Researcher: Which surface of the target, a bacterial 5-hydroxyisourate hydrolase, does this 68-residue minibinder cover?

The target sequence is: MTRLSTHVLDQRNGKPAAGVLVTLTRVGDPEPIARLRTNADGRLDAPLLEEGEGGTYQLEFEVKDYFEASGVSSPFLDRVPVQVTLAATESYHVPLLITPWSYSVYRGS

The starting binder is: SNLSREEKRQAMFKYLSLLHDALQNPSIKLSKEIVDLAEEYGQEFRGTKDDDFAEMSLRFVREYRARN

The two are predicted to dock like this:
Amino acid sequence: MTRLSTHVLDQRNGKPAAGVLVTLTRVGDPEPIARLRTNADGRLDAPLLEEGEGGTYQLEFEVKDYFEASGVSSPFLDRVPVQVTLAATESYHVPLLITPWSYSVYRGS
Amino acid sequence: SNLSREEKRQAMFKYLSLLHDALQNPSIKLSKEIVDLAEEYGQEFRGTKDDDFAEMSLRFVREYRARN
Repeated sequence: MTRLSTHVLDQRNGKPAAGVLVTLTRVGDPEPIARLRTNADGRLDAPLLEEGEGGTYQLEFEVKDYFEASGVSSPFLDRVPVQVTLAATESYHVPLLITPWSYSVYRGS
Repeated sequence: SNLSREEKRQAMFKYLSLLHDALQNPSIKLSKEIVDLAEEYGQEFRGTKDDDFAEMSLRFVREYRARN
């Protein structure tokens, strides 16, 4: 069973990004698998995928709403899609660093 | 150091952000002190709940030093 988690850092302000809405879908299926907000540590309180199948998934991060709620103008990036292929029976951790103008995605340990 | 553990944790996030900016833009130069502190705090938070960013901090320090 495949497991997926994420962790969001607000690179603009140098702190964990609390309150970022994250939606997980499987490519080809518009029904959300999970829809969660990051907590004070920039993590989710539940995994996005805990006992999933291998396949292609999309994480979607509401970056603009996060920055604007924190009082930072975000005129460029809106929702940030991250499409990943997950092997069966593996655990994936996907940190994301965000600014209003850029994002960087990594596979963590 | 006079910084609390939480203050060091917050500093790690800020230094990680500075390192990432400098790796993306060669015009940005960081002081040796900032790079050394990024390493120290990255090492401190390895194996904690922030291990992912601590590991990134140490990797970015290595990359920055290799270029500069």

Modeller: It covers a set of strands and their neighbouring loops. The target's Leu9, Pro16, Pro95, Leu97 and Tyr106 offer a largely nonpolar surface, accompanied by polar His7, Gln11, His93 and Ser104 and the charged loop residues Asp41 and Arg43. The binder meets it with helix 1, helix 3 and the loop before helix 3. All structures here, and all effects on binding, are computed rather than measured.

Researcher: What comes of mutating the binder's aspartate 21 to alanine and phenylalanine 53 to isoleucine?

Modeller: The pair is predicted to strengthen binding. On helix 1, Ala21 gives up the aspartate's hydrogen bond to target Gln11. On helix 3, Ile53 rests against target His7 and Leu9, as the phenylalanine does. Elsewhere, binder Asp50 gains a salt bridge to target Arg43, while binder Leu16 and Met56 lose their packing against target Leu9 and Tyr106, respectively. Neither mutation can be credited alone, and both pass into the current lead.

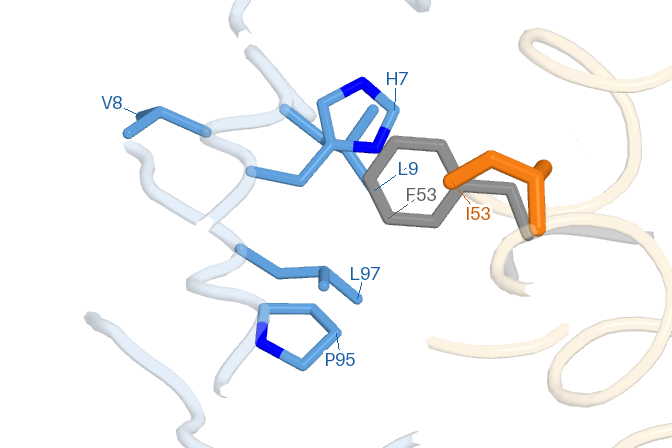
Binder phenylalanine 53 (gray) to isoleucine (orange), with target residues including His7, Leu9 and Pro95 in blue. Each close-up shows one of several predicted models, with close polar atoms joined by dashes; the text goes by what most predictions agree on, which may be fewer bonds.

Researcher: And arginine 59 to asparagine, on helix 3?

Modeller: Predicted affinity is essentially unchanged. Arg59 only grazes target Tyr106 and Arg107, and Asn59 makes no lasting contact, so there seems little to lose. Binder Glu55 picks up a hydrogen bond to target Ser109 without evident benefit. The current lead keeps its arginine.

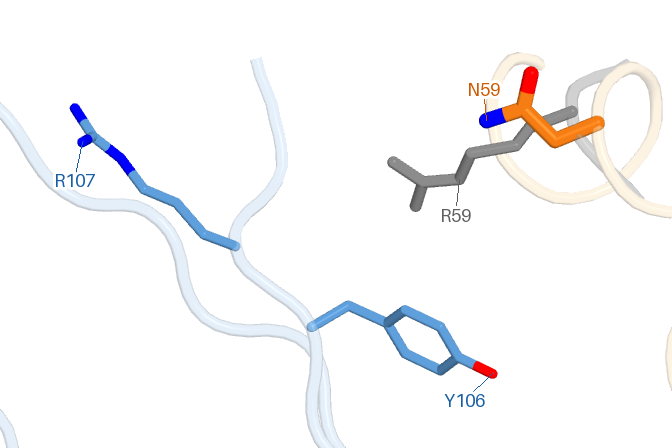
Arginine 59 to asparagine, with target Tyr106 and Arg107.

Researcher: How does serine 17 to alanine fare, on helix 1?

Modeller: It comes out ahead in the prediction and joins the current lead. Both side chains lie against target Gln11, so the contacts don't explain the gain. Alanine favors a helix more than serine does and has no hydroxyl to bury, either of which may help.

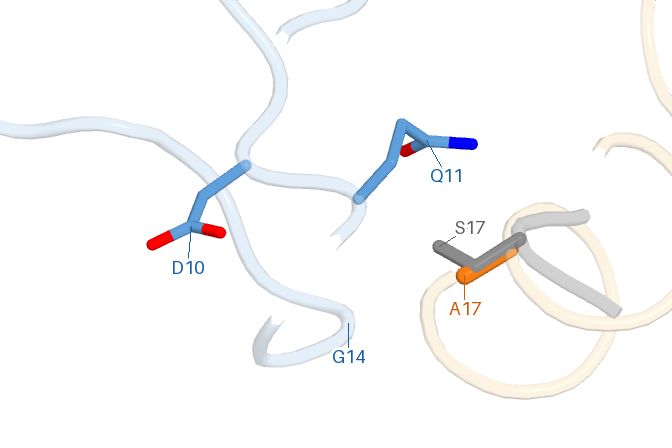
Serine 17 to alanine, with target Asp10, Gln11 and Gly14.

Researcher: What about aspartate 50 to arginine together with phenylalanine 60 to histidine?

Modeller: Predicted affinity decreases sharply, and the binder cannot be placed reliably on the target. In the current lead, loop residue Asp50 pairs with target Arg43, and Phe60 on helix 3 covers target Leu97 and Tyr106. An arginine would face a like charge, and histidine would bring a more polar ring to a nonpolar patch. Either could be responsible, and neither is kept.

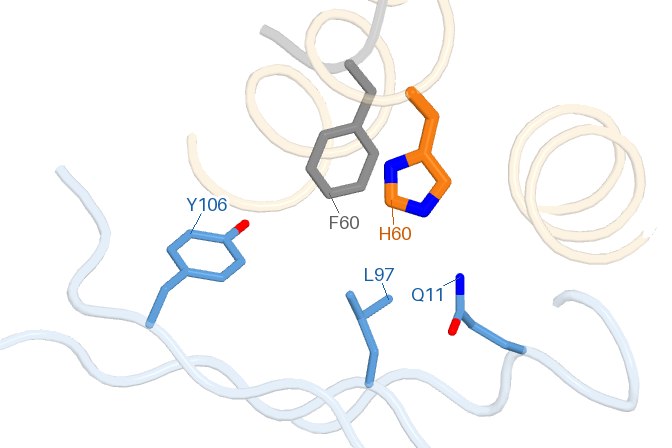
Phenylalanine 60 to histidine, with target Gln11, Leu97 and Tyr106.

Researcher: What does isoleucine 53 to methionine do?

Modeller: It is predicted to weaken binding greatly, so Ile53 stays. Isoleucine touches target His7 and Leu9, whereas methionine touches His7 and Pro95. Binder Phe60 also loses target Leu97, although binder Leu16 and His20 gain contacts. A long, flexible chain may fill this spot less well than a compact, branched one.

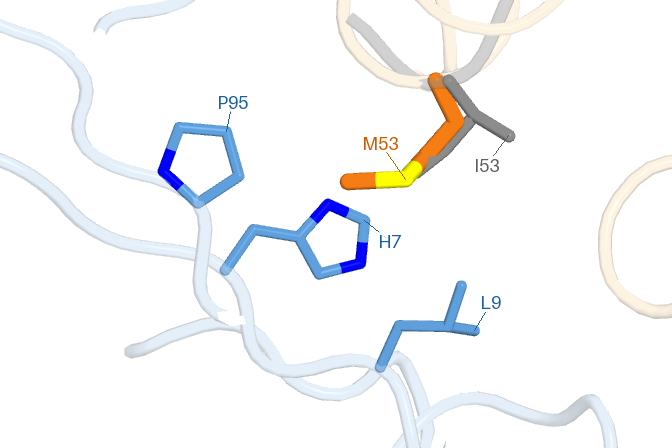
Isoleucine 53 to methionine, with target His7, Leu9 and Pro95.

Researcher: On helix 1, what follows from phenylalanine 13 to glutamate?

Modeller: That design comes out far behind in the prediction and is set aside. Phe13 spreads across target Leu9, Lys15 and Pro16, while glutamate holds only Pro16. The salt bridge from binder Arg9 to target Asp41 also disappears. A likely cost is putting a carboxylate, which prefers water, against a mostly nonpolar surface.

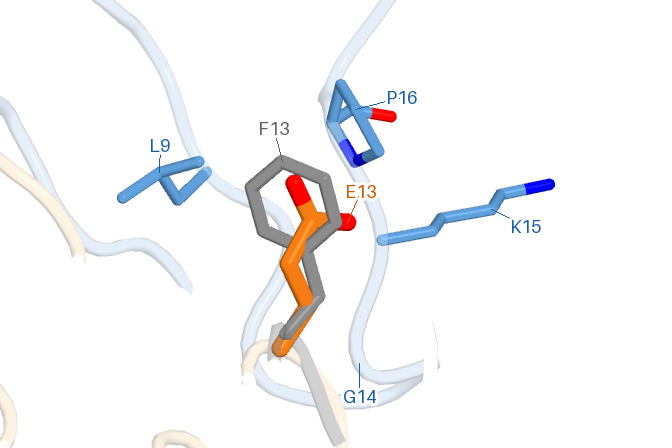
Phenylalanine 13 to glutamate, with target Leu9, Lys15 and Pro16.

Researcher: And alanine 17 to leucine?

Modeller: Predicted affinity decreases steeply, and Ala17 remains. Leucine reaches beyond target Gln11 to Leu9, Gly14 and Leu97. But binder Phe13 loses target Leu9 and Lys15, and binder Lys14 loses its hydrogen bond to the backbone of target Asn13. The larger side chain seems to win its contacts by displacing its neighbours on helix 1.

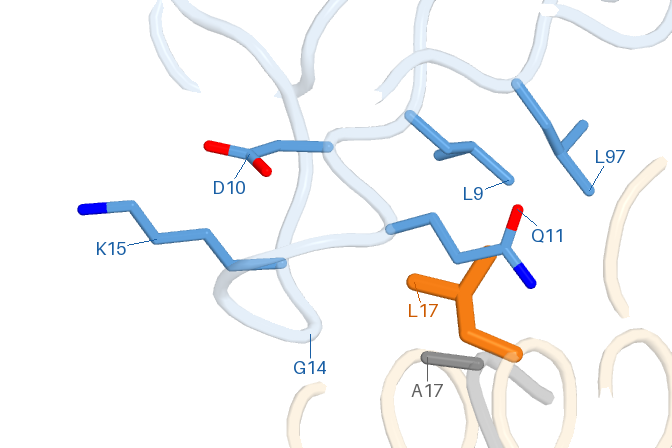
Alanine 17 to leucine, with target Leu9, Gln11, Gly14 and Leu97.

Researcher: Suppose a design combines lysine 14 to glutamine with phenylalanine 60 to aspartate.

Modeller: It falls far behind in the prediction, with no dependable bound arrangement, and is dropped. In the current lead, Lys14 bonds to the backbone of target Asn13 and lies against Gly14. Glutamine might disturb that, while aspartate would replace the ring over target Leu97 and Tyr106 with a short, charged group. Their effects cannot be separated.

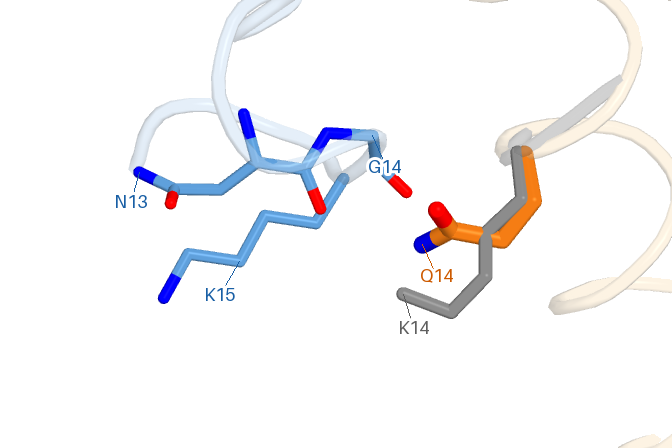
Lysine 14 to glutamine, laid onto the earlier design's pose, with target Asn13, Gly14 and Lys15.

Researcher: How about leucine 16 to threonine with glutamine 24 to serine, both on helix 1?

Modeller: Together they are predicted to weaken binding severely, and the current lead stands. Leu16 only brushes target Leu9 and Gln11, as Gln24 does target Ser102 and Ser104, and the variant's placement is uncertain, so contacts explain little. Threonine and serine are both poorer helix formers than the residues they replace, so the binder's own fold may suffer.

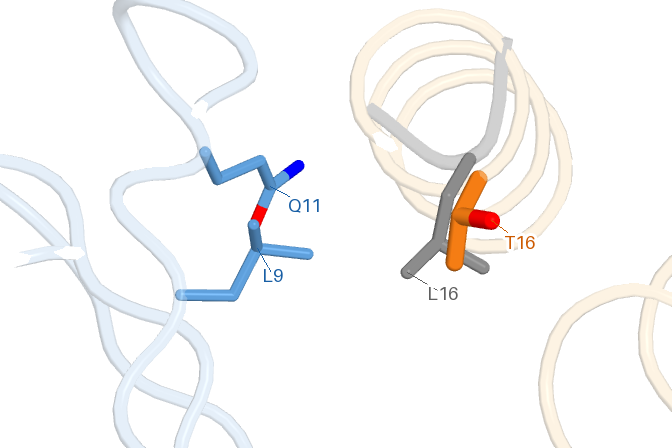
Leucine 16 to threonine, with target Leu9 and Gln11.

Researcher: What happens with isoleucine 53 to leucine?

Modeller: There is a large decrease in predicted affinity, so isoleucine is retained. Both isomers contact target His7 and Leu9, and binder His20 even gains contacts with target Gln11 and Tyr106, which leaves the loss unexplained. Taken with the methionine result, it suggests that exact shape matters here, perhaps isoleucine's branch close to the backbone.

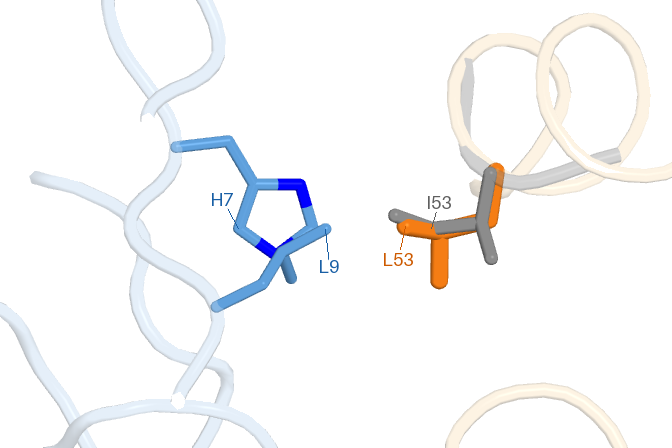
Isoleucine 53 to leucine, with target His7 and Leu9.

Researcher: And methionine 56 to leucine, a turn further along helix 3?

Modeller: Predicted affinity increases, and this design becomes the current lead. Met56 sits against target Pro95 and Leu97; leucine keeps Pro95 and trades Leu97 for Tyr106. It is similarly nonpolar but has fewer rotatable bonds, so it may settle onto this patch at a smaller cost in flexibility.

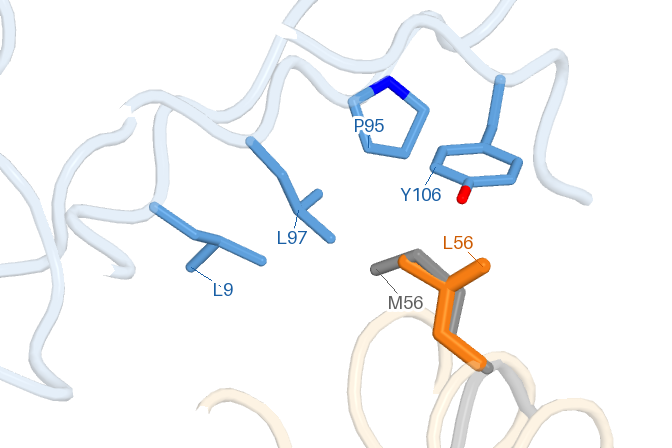
Methionine 56 to leucine, with target Pro95, Leu97 and Tyr106.

Researcher: What about glutamine 10 to glutamate with phenylalanine 13 to leucine?

Modeller: The design comes out ahead in the prediction, and both mutations carry forward. Position 10, on helix 1, has no stable target contact before or after. Leu13 keeps target Pro16 but gives up Leu9 and Lys15, and binder Glu55 gains a hydrogen bond to target Ser109. These contacts don't clearly explain the gain, and neither mutation is isolated. Since glutamate at 13 also touches only Pro16, leucine's nonpolar character may be what distinguishes them.

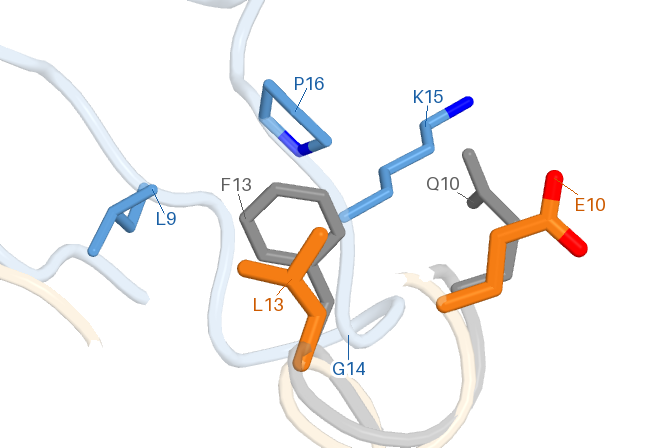
Phenylalanine 13 to leucine and glutamine 10 to glutamate, with target Leu9, Lys15 and Pro16.

Researcher: How do leucine 13 to glycine and phenylalanine 60 to histidine do together?

Modeller: They are predicted to weaken binding greatly, leaving no trustworthy model of the complex, and neither is adopted. Glycine removes the side chain that meets target Pro16 and tends to loosen helices. Histidine makes the ring facing target Leu97 and Tyr106 more polar. Both designs containing His60 fare badly, but each has another mutation that could be to blame.

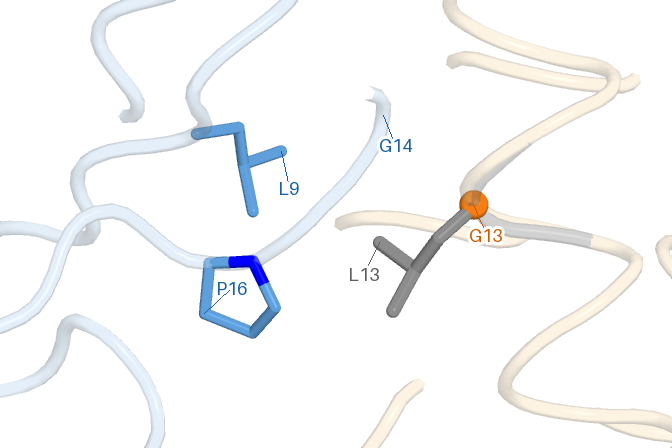
Leucine 13 to glycine, laid onto the earlier design's pose, with target Leu9, Gly14 and Pro16.

Researcher: What is the effect of leucine 56 to phenylalanine?

Modeller: It comes out far behind in the prediction, so Leu56 stays. The ring keeps target Pro95 and Tyr106 and adds Leu9 and Leu97, so lost contacts are not the explanation. A rigid aromatic group may be too bulky for a space that accepts methionine or leucine. Touching more of the target need not mean fitting it better.

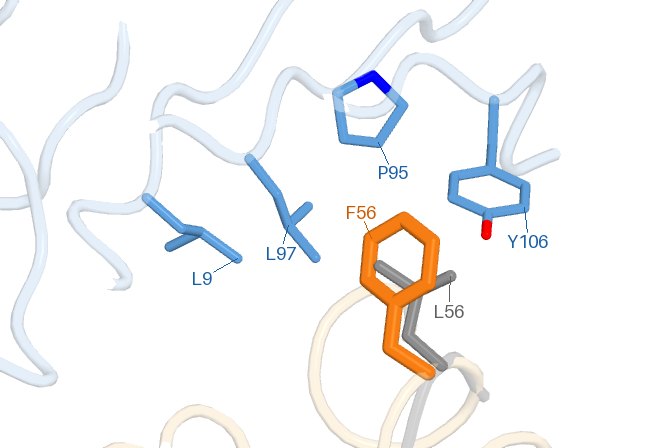
Leucine 56 to phenylalanine, with target Leu9, Pro95, Leu97 and Tyr106.

Researcher: And histidine 20 to valine, on helix 1?

Modeller: Predicted affinity decreases sharply, and the current lead keeps His20. Histidine hydrogen-bonds to target Gln11 and Ser104 while leaning on Leu97; valine merely skims them. Binder Gln24 picks up a bond to target Ser104, among other shifts, but binder Lys14 and Glu55 lose their hydrogen bonds. The site appears to suit a ring offering both packing and polar atoms, which short, nonpolar valine cannot imitate.

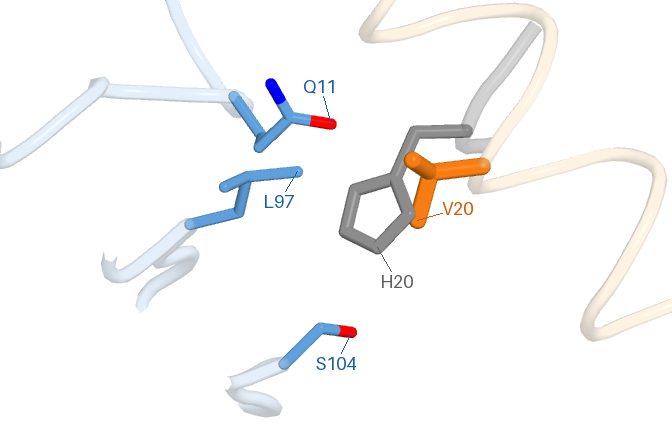
Histidine 20 to valine, with target Gln11, Leu97 and Ser104.

Researcher: How does phenylalanine 60 to tryptophan compare?

Modeller: It is predicted to weaken binding by a wide margin and is not kept. Tryptophan holds target Leu97 but loses Tyr106. Binder Asp52 makes new contacts with target Pro95 and Tyr106, and binder Lys49 comes near the like charge of target Arg43. The bigger ring may be shifting how helix 3 and its loop sit.

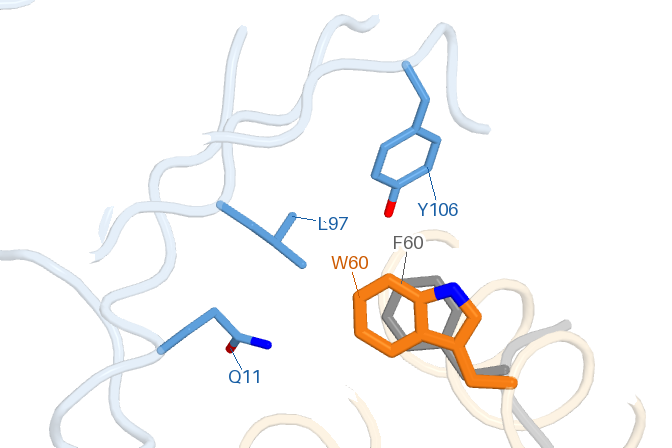
Phenylalanine 60 to tryptophan, with target Gln11, Leu97 and Tyr106.

Researcher: What comes of leucine 13 to valine with aspartate 52 to asparagine?

Modeller: The pair lands far behind in the prediction, without a reliable placement, and is discarded. Asp52, early in helix 3, hydrogen-bonds to target His7 and His93 and forms a salt bridge with Arg43. Asparagine has a similar shape but lacks the charge for that bridge. Valine, shorter and less suited to a helix, may also reach target Pro16 poorly, so the cause remains open.

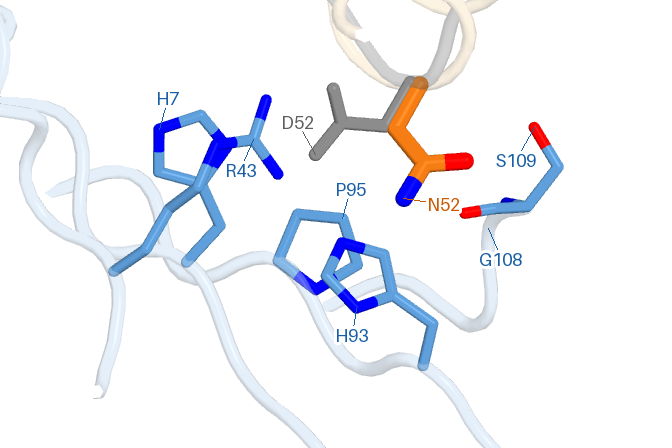
Aspartate 52 to asparagine, laid onto the earlier design's pose, with target His7, Arg43 and His93.

Researcher: And phenylalanine 60 to valine?

Modeller: Predicted affinity decreases greatly, so Phe60 remains. Where phenylalanine covers target Leu97 and Tyr106, valine makes no persistent contact. It is nonpolar but probably too short. Alongside the tryptophan result, this suggests a narrow range of acceptable size.

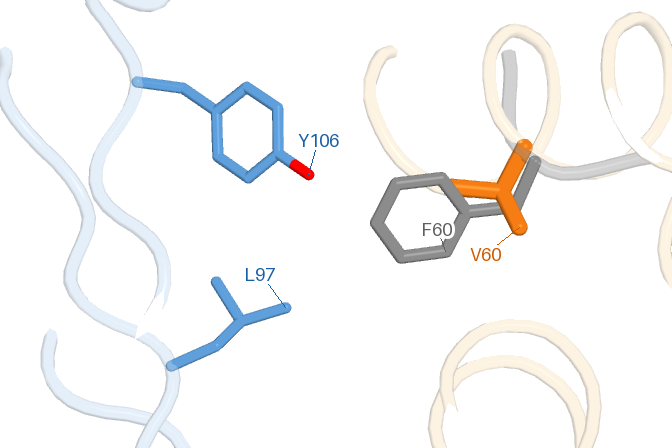
Phenylalanine 60 to valine, with target Leu97 and Tyr106.

Researcher: Which design is best overall?

Modeller: The current lead, which comes out far ahead of the start in the prediction and has a confidently modelled interface. Its new residues are Glu10, Leu13, Ala17, Ala21, Ile53 and Leu56.

Its sequence is: SNLSREEKREAMLKYLALLHAALQNPSIKLSKEIVDLAEEYGQEFRGTKDDDIAELSLRFVREYRARN

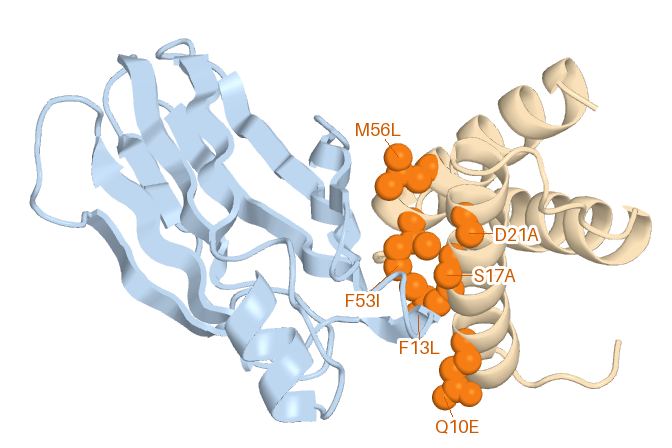
The whole final complex, with the target pale blue, the binder pale orange and side chains that differ from the start as orange spheres.

Researcher: So what does this target want from a binder?

Modeller: The predictions favor closely sized nonpolar side chains along helix 3: isoleucine at 53 against target His7 and Leu9, leucine at 56 against target Pro95 and Tyr106, and phenylalanine at 60 over target Leu97 and Tyr106. On helix 1, they favor a nonpolar residue such as leucine at 13 against target Pro16, a small alanine at 17 beside target Gln11, and histidine at 20 bonding to target Gln11 and Ser104.

Polar contacts complete the modelled interface. Binder Asp50 and Asp52 pair with target Arg43, and Asp52 also bonds to target His7 and His93. Binder Arg9 pairs with target Asp41, binder Lys14 bonds to the backbone of target Asn13, and binder Asp51 and Glu55 bond to target Ser109. These look worth preserving, though no design isolates their contributions.

The predictions disfavor a negative charge at 13, bulk at 17, valine at 20, methionine or leucine at 53, phenylalanine at 56, and a much larger or smaller residue at 60. More tentatively, the paired mutations argue against removing negative charge near target Arg43, making position 60 polar, or putting poor helix formers into helix 1.